The target is the protein component of ribonuclease P from Pseudomonadota, part of the enzyme that trims precursor tRNA. The site is mostly helical, with exposed hydrophobic side chains bordered by charged ones.

Target sequence: MDRLRKRRDFLAAARARKRAEQGLVLQARERGDNAPPRIGFTVTRKVGCAVERNRAKRRLRAAAAEVLSLAAKDGYDYVLIGRQATLTRSWPDLLTDLSRALAAVHGKGERTGHPSRPKRSDSGKDRPHG

The starting antibody Fv: VH: EVQLVQSGPELKKPGASVKVSCKASGYNFIGSIMNWVRQAPGQGLEWMGWIIVVTGLPTYADDFKGRFVFSLDTSVSTAYLQISSLKAEDTAVYYCERFEGPSNWGQGTLVTVSS VL: DIQVTQSPSSLSASVGDRVTITCITSTDILKNLNWYQQKPGKVPKLLISGADYLEPGVPSRFSGSGSGTDFTLTISSLQPEDVATYYCLQVYDAPLTFGQGTKVEIK

Co-folded model of the target and the binder:
């Protein structure tokens, strides 16, 4: 899956449709072409030190390989944004977060109701959820 | 209420195939992951792998790559485990588990492989 | 792959005893360890998630502790209904890894 590299493409994705989950944020931008999907990763200093940011980024790349590698749509750019919980969340919970975020950004089955967050979840700051 | 209802016990000969079903209800099946766990008689729990429902993509633990296949029918909220070329050492109880959020287990399906 | 070593493999204790079960992982998994109880002939049941979070409906005599590589399940006062095999599971990275189990019996 091709990588998103240019700052302008990250900025465009940041203005597009998004879904926040406890372990990550997924942005999905429709480009208006039929080219293969591209994926980008963002982990800011809010997540932690350089070692922690690299660990979080490795986990996001691995999660994308599991969930997005065959489900990403042509003509889309995706950006996975690391959160503090990206580092600490269990692997199956992180994959569930991405699965739910992917369904939501493409309009599948998403509603209000309860977020799928366990009682031990990171508190949602100003994230839209449902 | 969350329920995982598995298909009944199976008695098979070596070389046959079996397909275990796990019907889910009471939660968002599409946004979930279905875990599969094996327990041979008198033995501990083994993680076999999982299937990501939104993509249909399975992940297998190394010992379960090959003859073991996870699949789904999302129209009836059902996960499947198929085991081909059955061997006597495949005799075990096979569990499905909703792993995320509250943990829920199916009741288990005993597969017995004997000549 | 993350190795998980659970000890002891079995133990026998009296009603009211404090029981301690240990899991050690080959790498730092933070608090990504679950504890399960399996009573004879029953399906496994999640007791503790995230190393120390007691699941709803689990008696308060059960507790979990630890972080990094060393984890402990404690039963503060063993009861007859606690006869079971206990398993830890690391859930930080795939492949997920169960401990070998600890069979707890009453003397």

Binder residues are marked HC (heavy chain) or LC (light chain), unmarked residues are the target's, and numbering runs sequentially along each chain. Every structure and outcome here is computed rather than measured.

At the start, HC I33 and HC W50 cover target P92 and L95, while HC CDR-H2 lies along E66, V67 and L70. The light chain meets R55, T88, S90 and W91. Each mutant is compared with the reference, the best design so far.

Is V to I at LC position 91 a predicted improvement on the reference? The valine rests against target S90 and shares a backbone hydrogen bond with W91.

Result: No, it's on par. The pose shifts, but isoleucine keeps both interactions, suggesting room for an extra carbon.

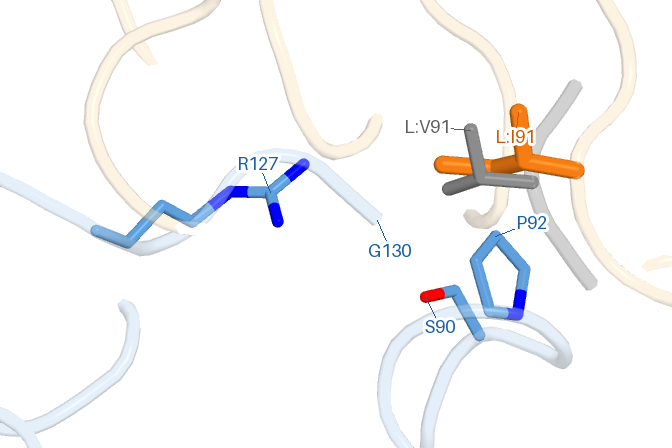
V to I at LC position 91 near target S90 and P92, with the old side chain gray, the new one orange and target residues blue. In every panel, a dashed line is a polar contact in that particular model; a bond that most other predictions lack is treated as absent in the text.

Weaker or stronger in the model: the mutant with Y to R at LC position 53? This CDR-L2 tyrosine has no consistent target contact.

Result: Neither. Arginine finds no lasting partner either, which probably explains the tie.

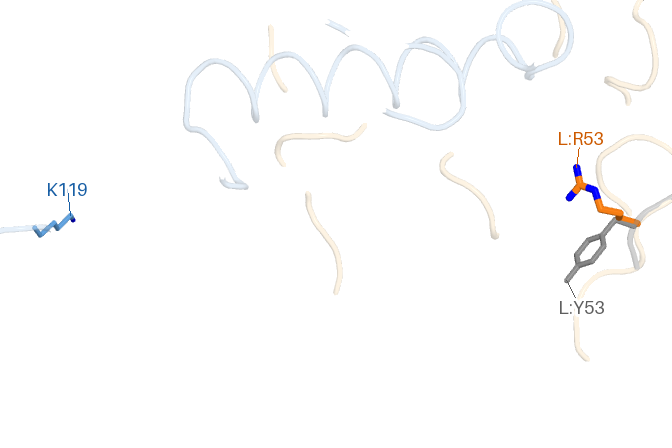
Y to R at LC position 53, with target K119.

In what direction, if any, would G to K at HC position 31 move predicted binding? This CDR-H1 glycine only grazes target T96 and R100.

Result: It stays put. In a shifted pose, the lysine's backbone hydrogen-bonds to R100, LC D93 forms a salt bridge with R59, and HC R98 no longer sits near the like-charged R100. These favorable-looking changes bring no net gain.

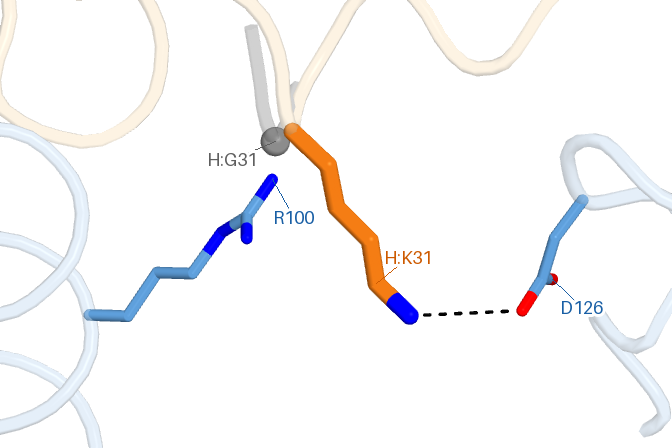
G to K at HC position 31, with target R100 and D126 and the old binder laid onto the new pose.

Does P to G at LC position 56 improve predicted binding? The CDR-L2 proline has no regular contact with the target.

Result: No, it's on par. Glycine has none either, and LC N32 stops packing against S90 at no apparent cost.

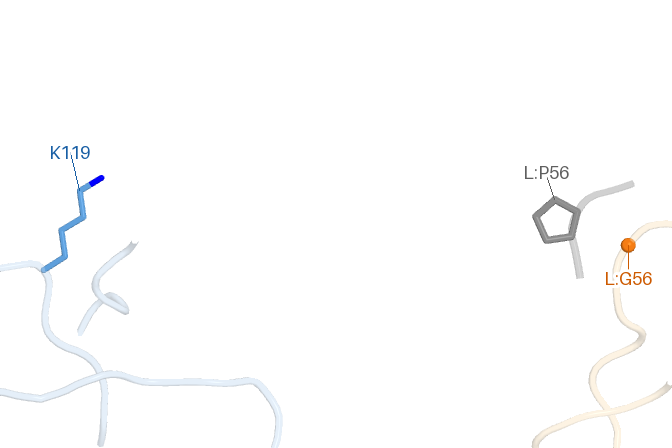
P to G at LC position 56, with target K119.

Is predicted binding weaker or stronger with V to T at LC position 91? This is the CDR-L3 valine that meets target S90 and W91.

Result: Neither. Threonine gives up the S90 packing but keeps the backbone bond to W91, which may matter more.

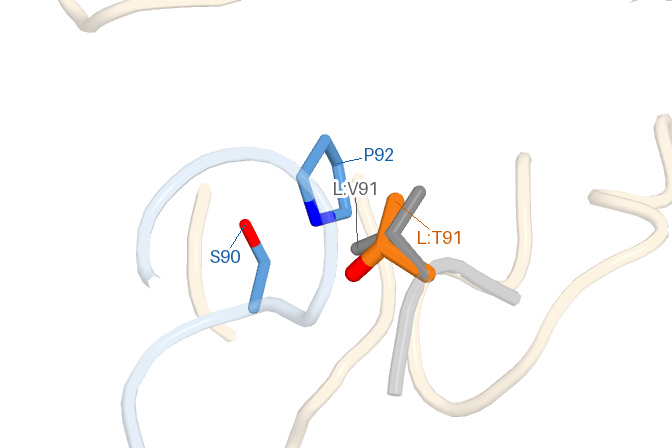
V to T at LC position 91, with target S90 and P92.

Which way, if any, would L to I at LC position 30 move modelled binding? The CDR-L1 leucine leans on target T88.

Result: It stays put. Isoleucine only brushes R55, L87 and T88, so close packing here seems dispensable.

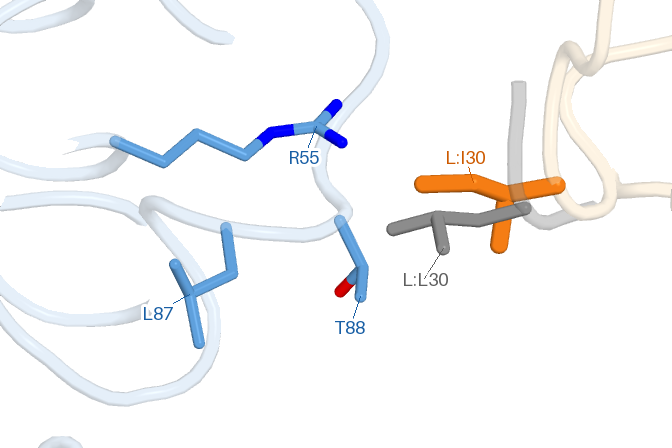
L to I at LC position 30, with target R55, L87 and T88.

Is F to M at HC position 99 a predicted improvement? The CDR-H3 phenylalanine sits against target P92.

Result: Yes, and this mutant becomes the reference. Methionine touches P92 and D93 only lightly, while HC G101 gains a backbone hydrogen bond to R127 and LC Y53 meets K125. A flexible side chain may let the loop settle better than a ring does, though its own contacts don't explain the gain.

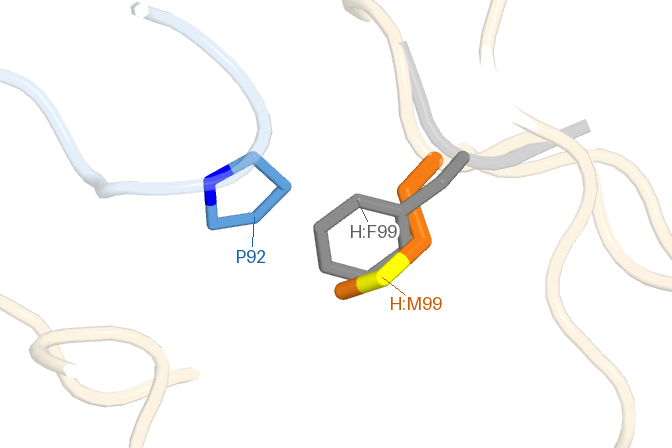
F to M at HC position 99, with target P92.

Weaker or stronger in the model: the mutant with E to Q at HC position 100? In the new reference, this glutamate lies against target T96 and forms a salt bridge with R100.

Result: Weaker. Glutamine keeps T96 but loses the salt bridge, the pose shifts, and the R127 and K125 contacts disappear. Since the two side chains are similar in size, the missing charge is the likely cause.

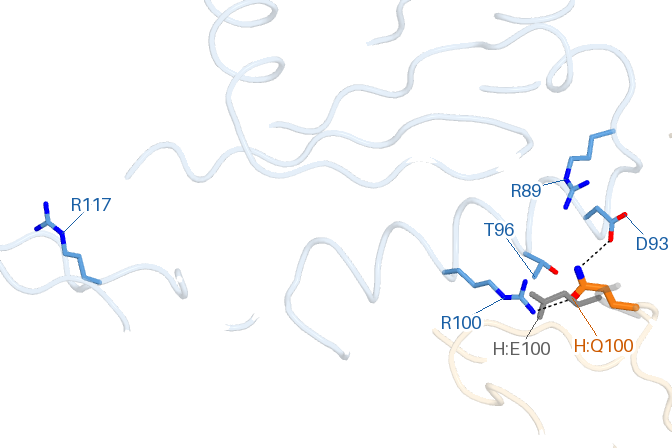
E to Q at HC position 100, with target D93, T96 and R100.

Where would V to S at HC position 54 take predicted binding? The CDR-H2 valine packs against target S99.

Result: Sharply downward. No reliable pose emerges, so new contacts can't be read. Serine is smaller and polar, and may be unable to fill a spot that suits a hydrophobic side chain.

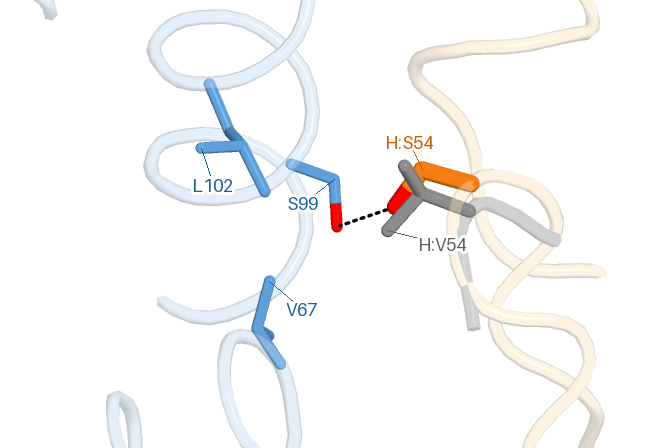
V to S at HC position 54, with target V67, S99 and L102.

Does Y to F at LC position 92 improve on the reference in the model? The CDR-L3 tyrosine lies against target R55 and hydrogen-bonds to it.

Result: No, it's on par. Phenylalanine keeps the packing without the hydrogen bond, so the ring may be enough. The pose shifts and the R127 and K125 contacts vanish, suggesting that they count for little.

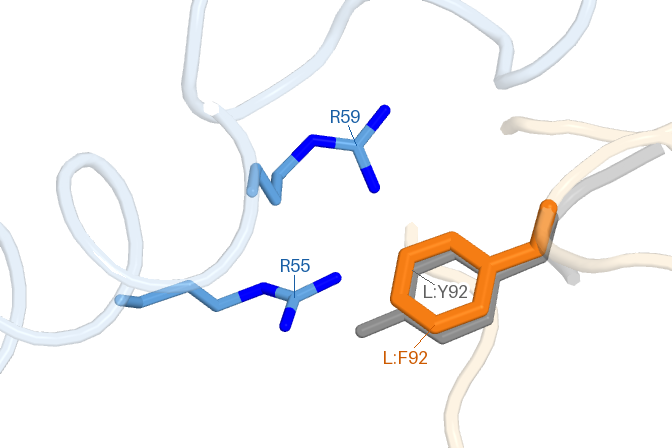
Y to F at LC position 92, with target R55 and R59.

Is predicted binding weaker or stronger with L to K at HC position 57? The CDR-H2 leucine rests on target L70.

Result: Much stronger, and this mutant becomes the reference, carrying HC M99 with it. Lysine forms a salt bridge with E66, and the gain comes despite losing the R127 and K125 contacts. A long, positively charged side chain probably suits this border between a hydrophobic patch and an acid.

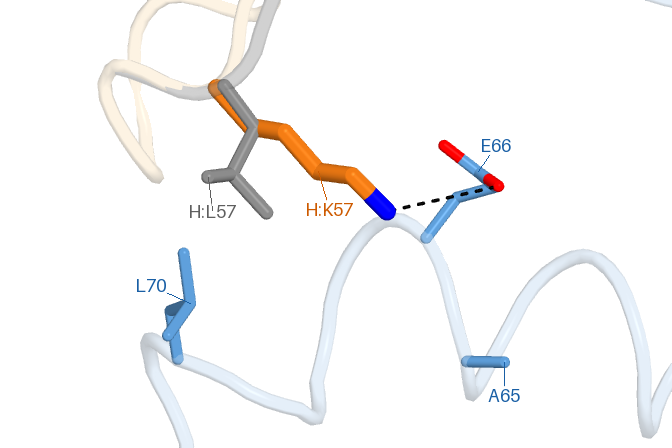
L to K at HC position 57, with target A65, E66 and L70.

In what direction, if any, would T to A at HC position 55 move modelled binding? This CDR-H2 threonine touches target V67 and L70.

Result: Upward, so the substitution joins the reference. Alanine keeps the V67 contact, and HC K57 now packs against E66 as well as pairing with its charge. The smaller residue may let the loop sit closer.

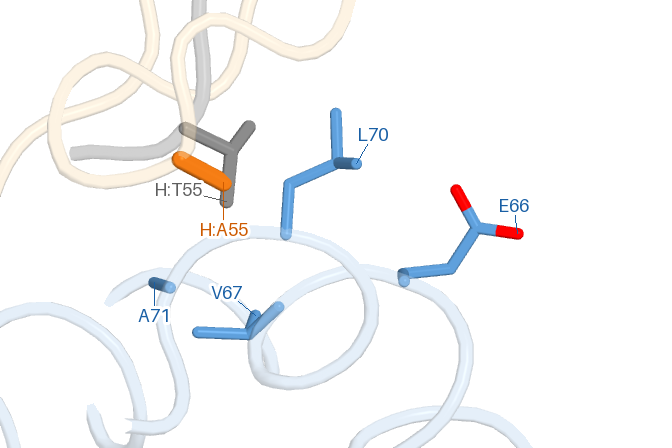
T to A at HC position 55, with target E66, V67, L70 and A71.

Is L to W at LC position 30 a predicted improvement? The leucine still leans on target T88.

Result: No, it's a large step backward. The pose shifts and tryptophan finds no stable contact. Since isoleucine is tolerated here, the bulky ring is the probable trouble.

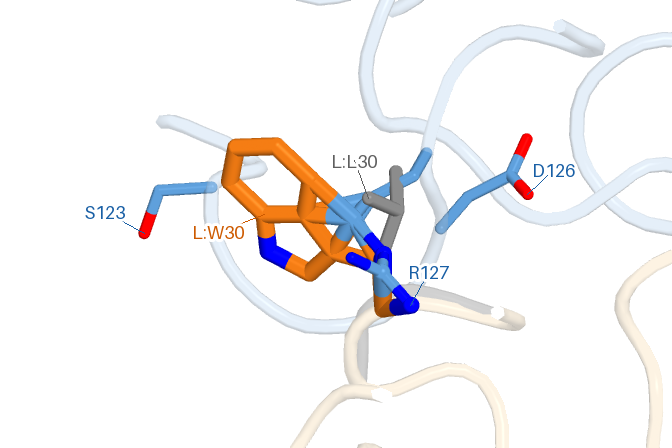
L to W at LC position 30, with target S123, D126 and R127 and the old binder laid onto the new pose.

Weaker or stronger in the model: the mutant with I to L at HC position 52? The CDR-H2 isoleucine lies against target E66 and V67.

Result: Weaker. Leucine keeps both contacts, but the pose shifts. Although HC I33 picks up T96, HC V54 loses L102 and HC A55 loses V67. Isoleucine's branching near the backbone may help position these neighbors.

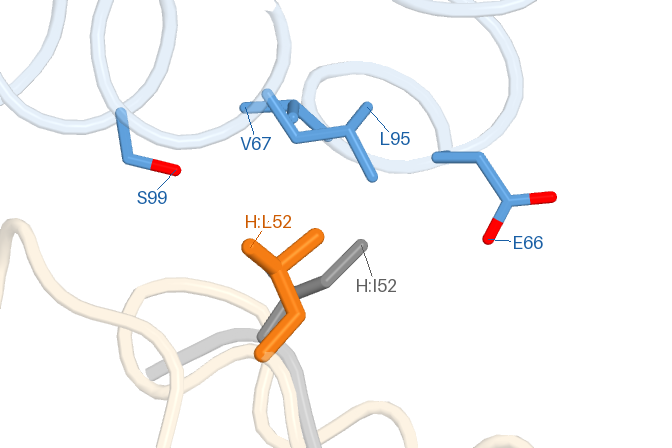
I to L at HC position 52, with target E66, V67, L95 and S99.

Which way, if any, would V to H at LC position 91 move predicted binding? The valine now packs against target S90 and P92, alongside its backbone bond to W91.

Result: Downward. In a shifted pose, histidine only skims those residues, and LC N32 loses its hydrogen bonds to the backbone of T88 and S90. A ring seems to fit poorly where valine, isoleucine and threonine all work.

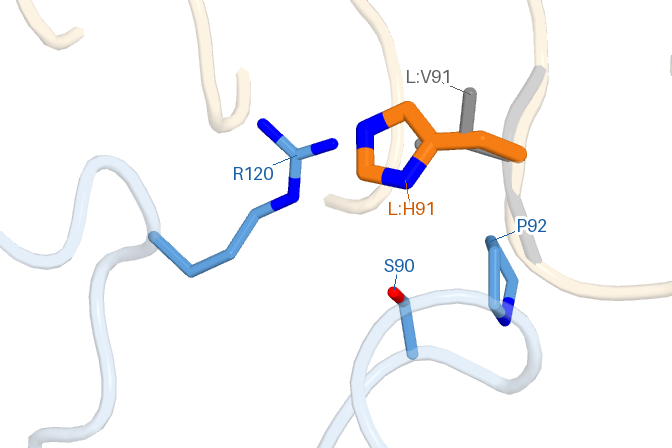
V to H at LC position 91, with target S90, P92 and R120 and the old binder laid onto the new pose.

Does G to V at HC position 31 improve predicted binding? The glycine has only glancing contact with target T96, S99 and R100.

Result: No, it's a step backward. Valine packs against S99 and R100, HC T59 hydrogen-bonds to E66, and LC Y92 reaches R59, but HC V54 loses L102. Lysine was tolerated in an earlier reference, so branching near the backbone may matter more than size.

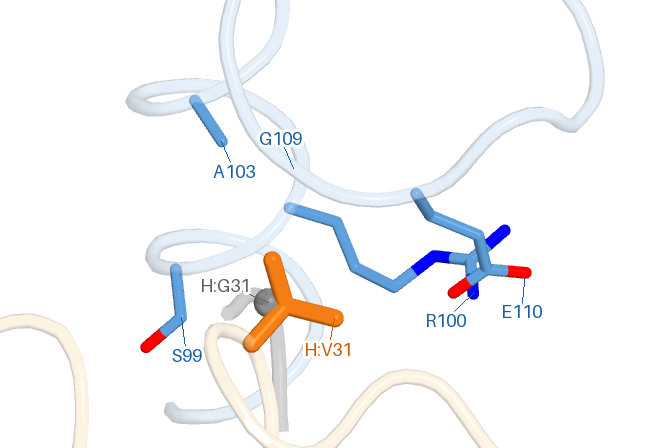
G to V at HC position 31, with target S99, R100 and A103.

The best design carries three HC substitutions: F to M at position 99, L to K at position 57 and T to A at position 55. It is predicted to bind far better than the start, and its interface is modelled with confidence.

Final sequence: VH: EVQLVQSGPELKKPGASVKVSCKASGYNFIGSIMNWVRQAPGQGLEWMGWIIVVAGKPTYADDFKGRFVFSLDTSVSTAYLQISSLKAEDTAVYYCERMEGPSNWGQGTLVTVSS VL: DIQVTQSPSSLSASVGDRVTITCITSTDILKNLNWYQQKPGKVPKLLISGADYLEPGVPSRFSGSGSGTDFTLTISSLQPEDVATYYCLQVYDAPLTFGQGTKVEIK

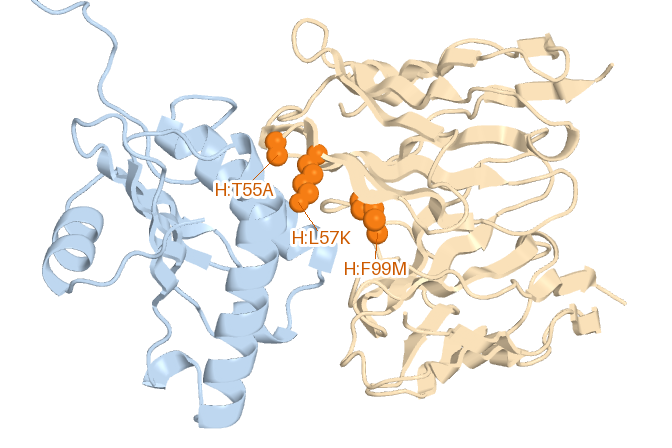
The whole final complex, with the target pale blue, the binder pale orange and the side chains that differ from the start as orange spheres.

For this target, the predictions favor a hydrophobic center flanked by matched charges: lysine at HC 57 for target E66, and glutamate at HC 100 for target R100. Between them, they favor isoleucine at HC 52, valine at HC 54, a small alanine at HC 55 and methionine over phenylalanine at HC 99. HC I33 and HC W50 cover target P92 and L95 in both the starting and final models, though neither is varied.

On the light chain, the predictions favor a compact, branched residue at LC 91 that preserves the backbone bond to target W91, and LC N32 bonded to the backbone of T88 and S90. Tyrosine or phenylalanine serves at LC 92. They disfavor tryptophan at LC 30, histidine at LC 91, valine at HC 31, leucine at HC 52, serine at HC 54 and losing the charge at HC 100.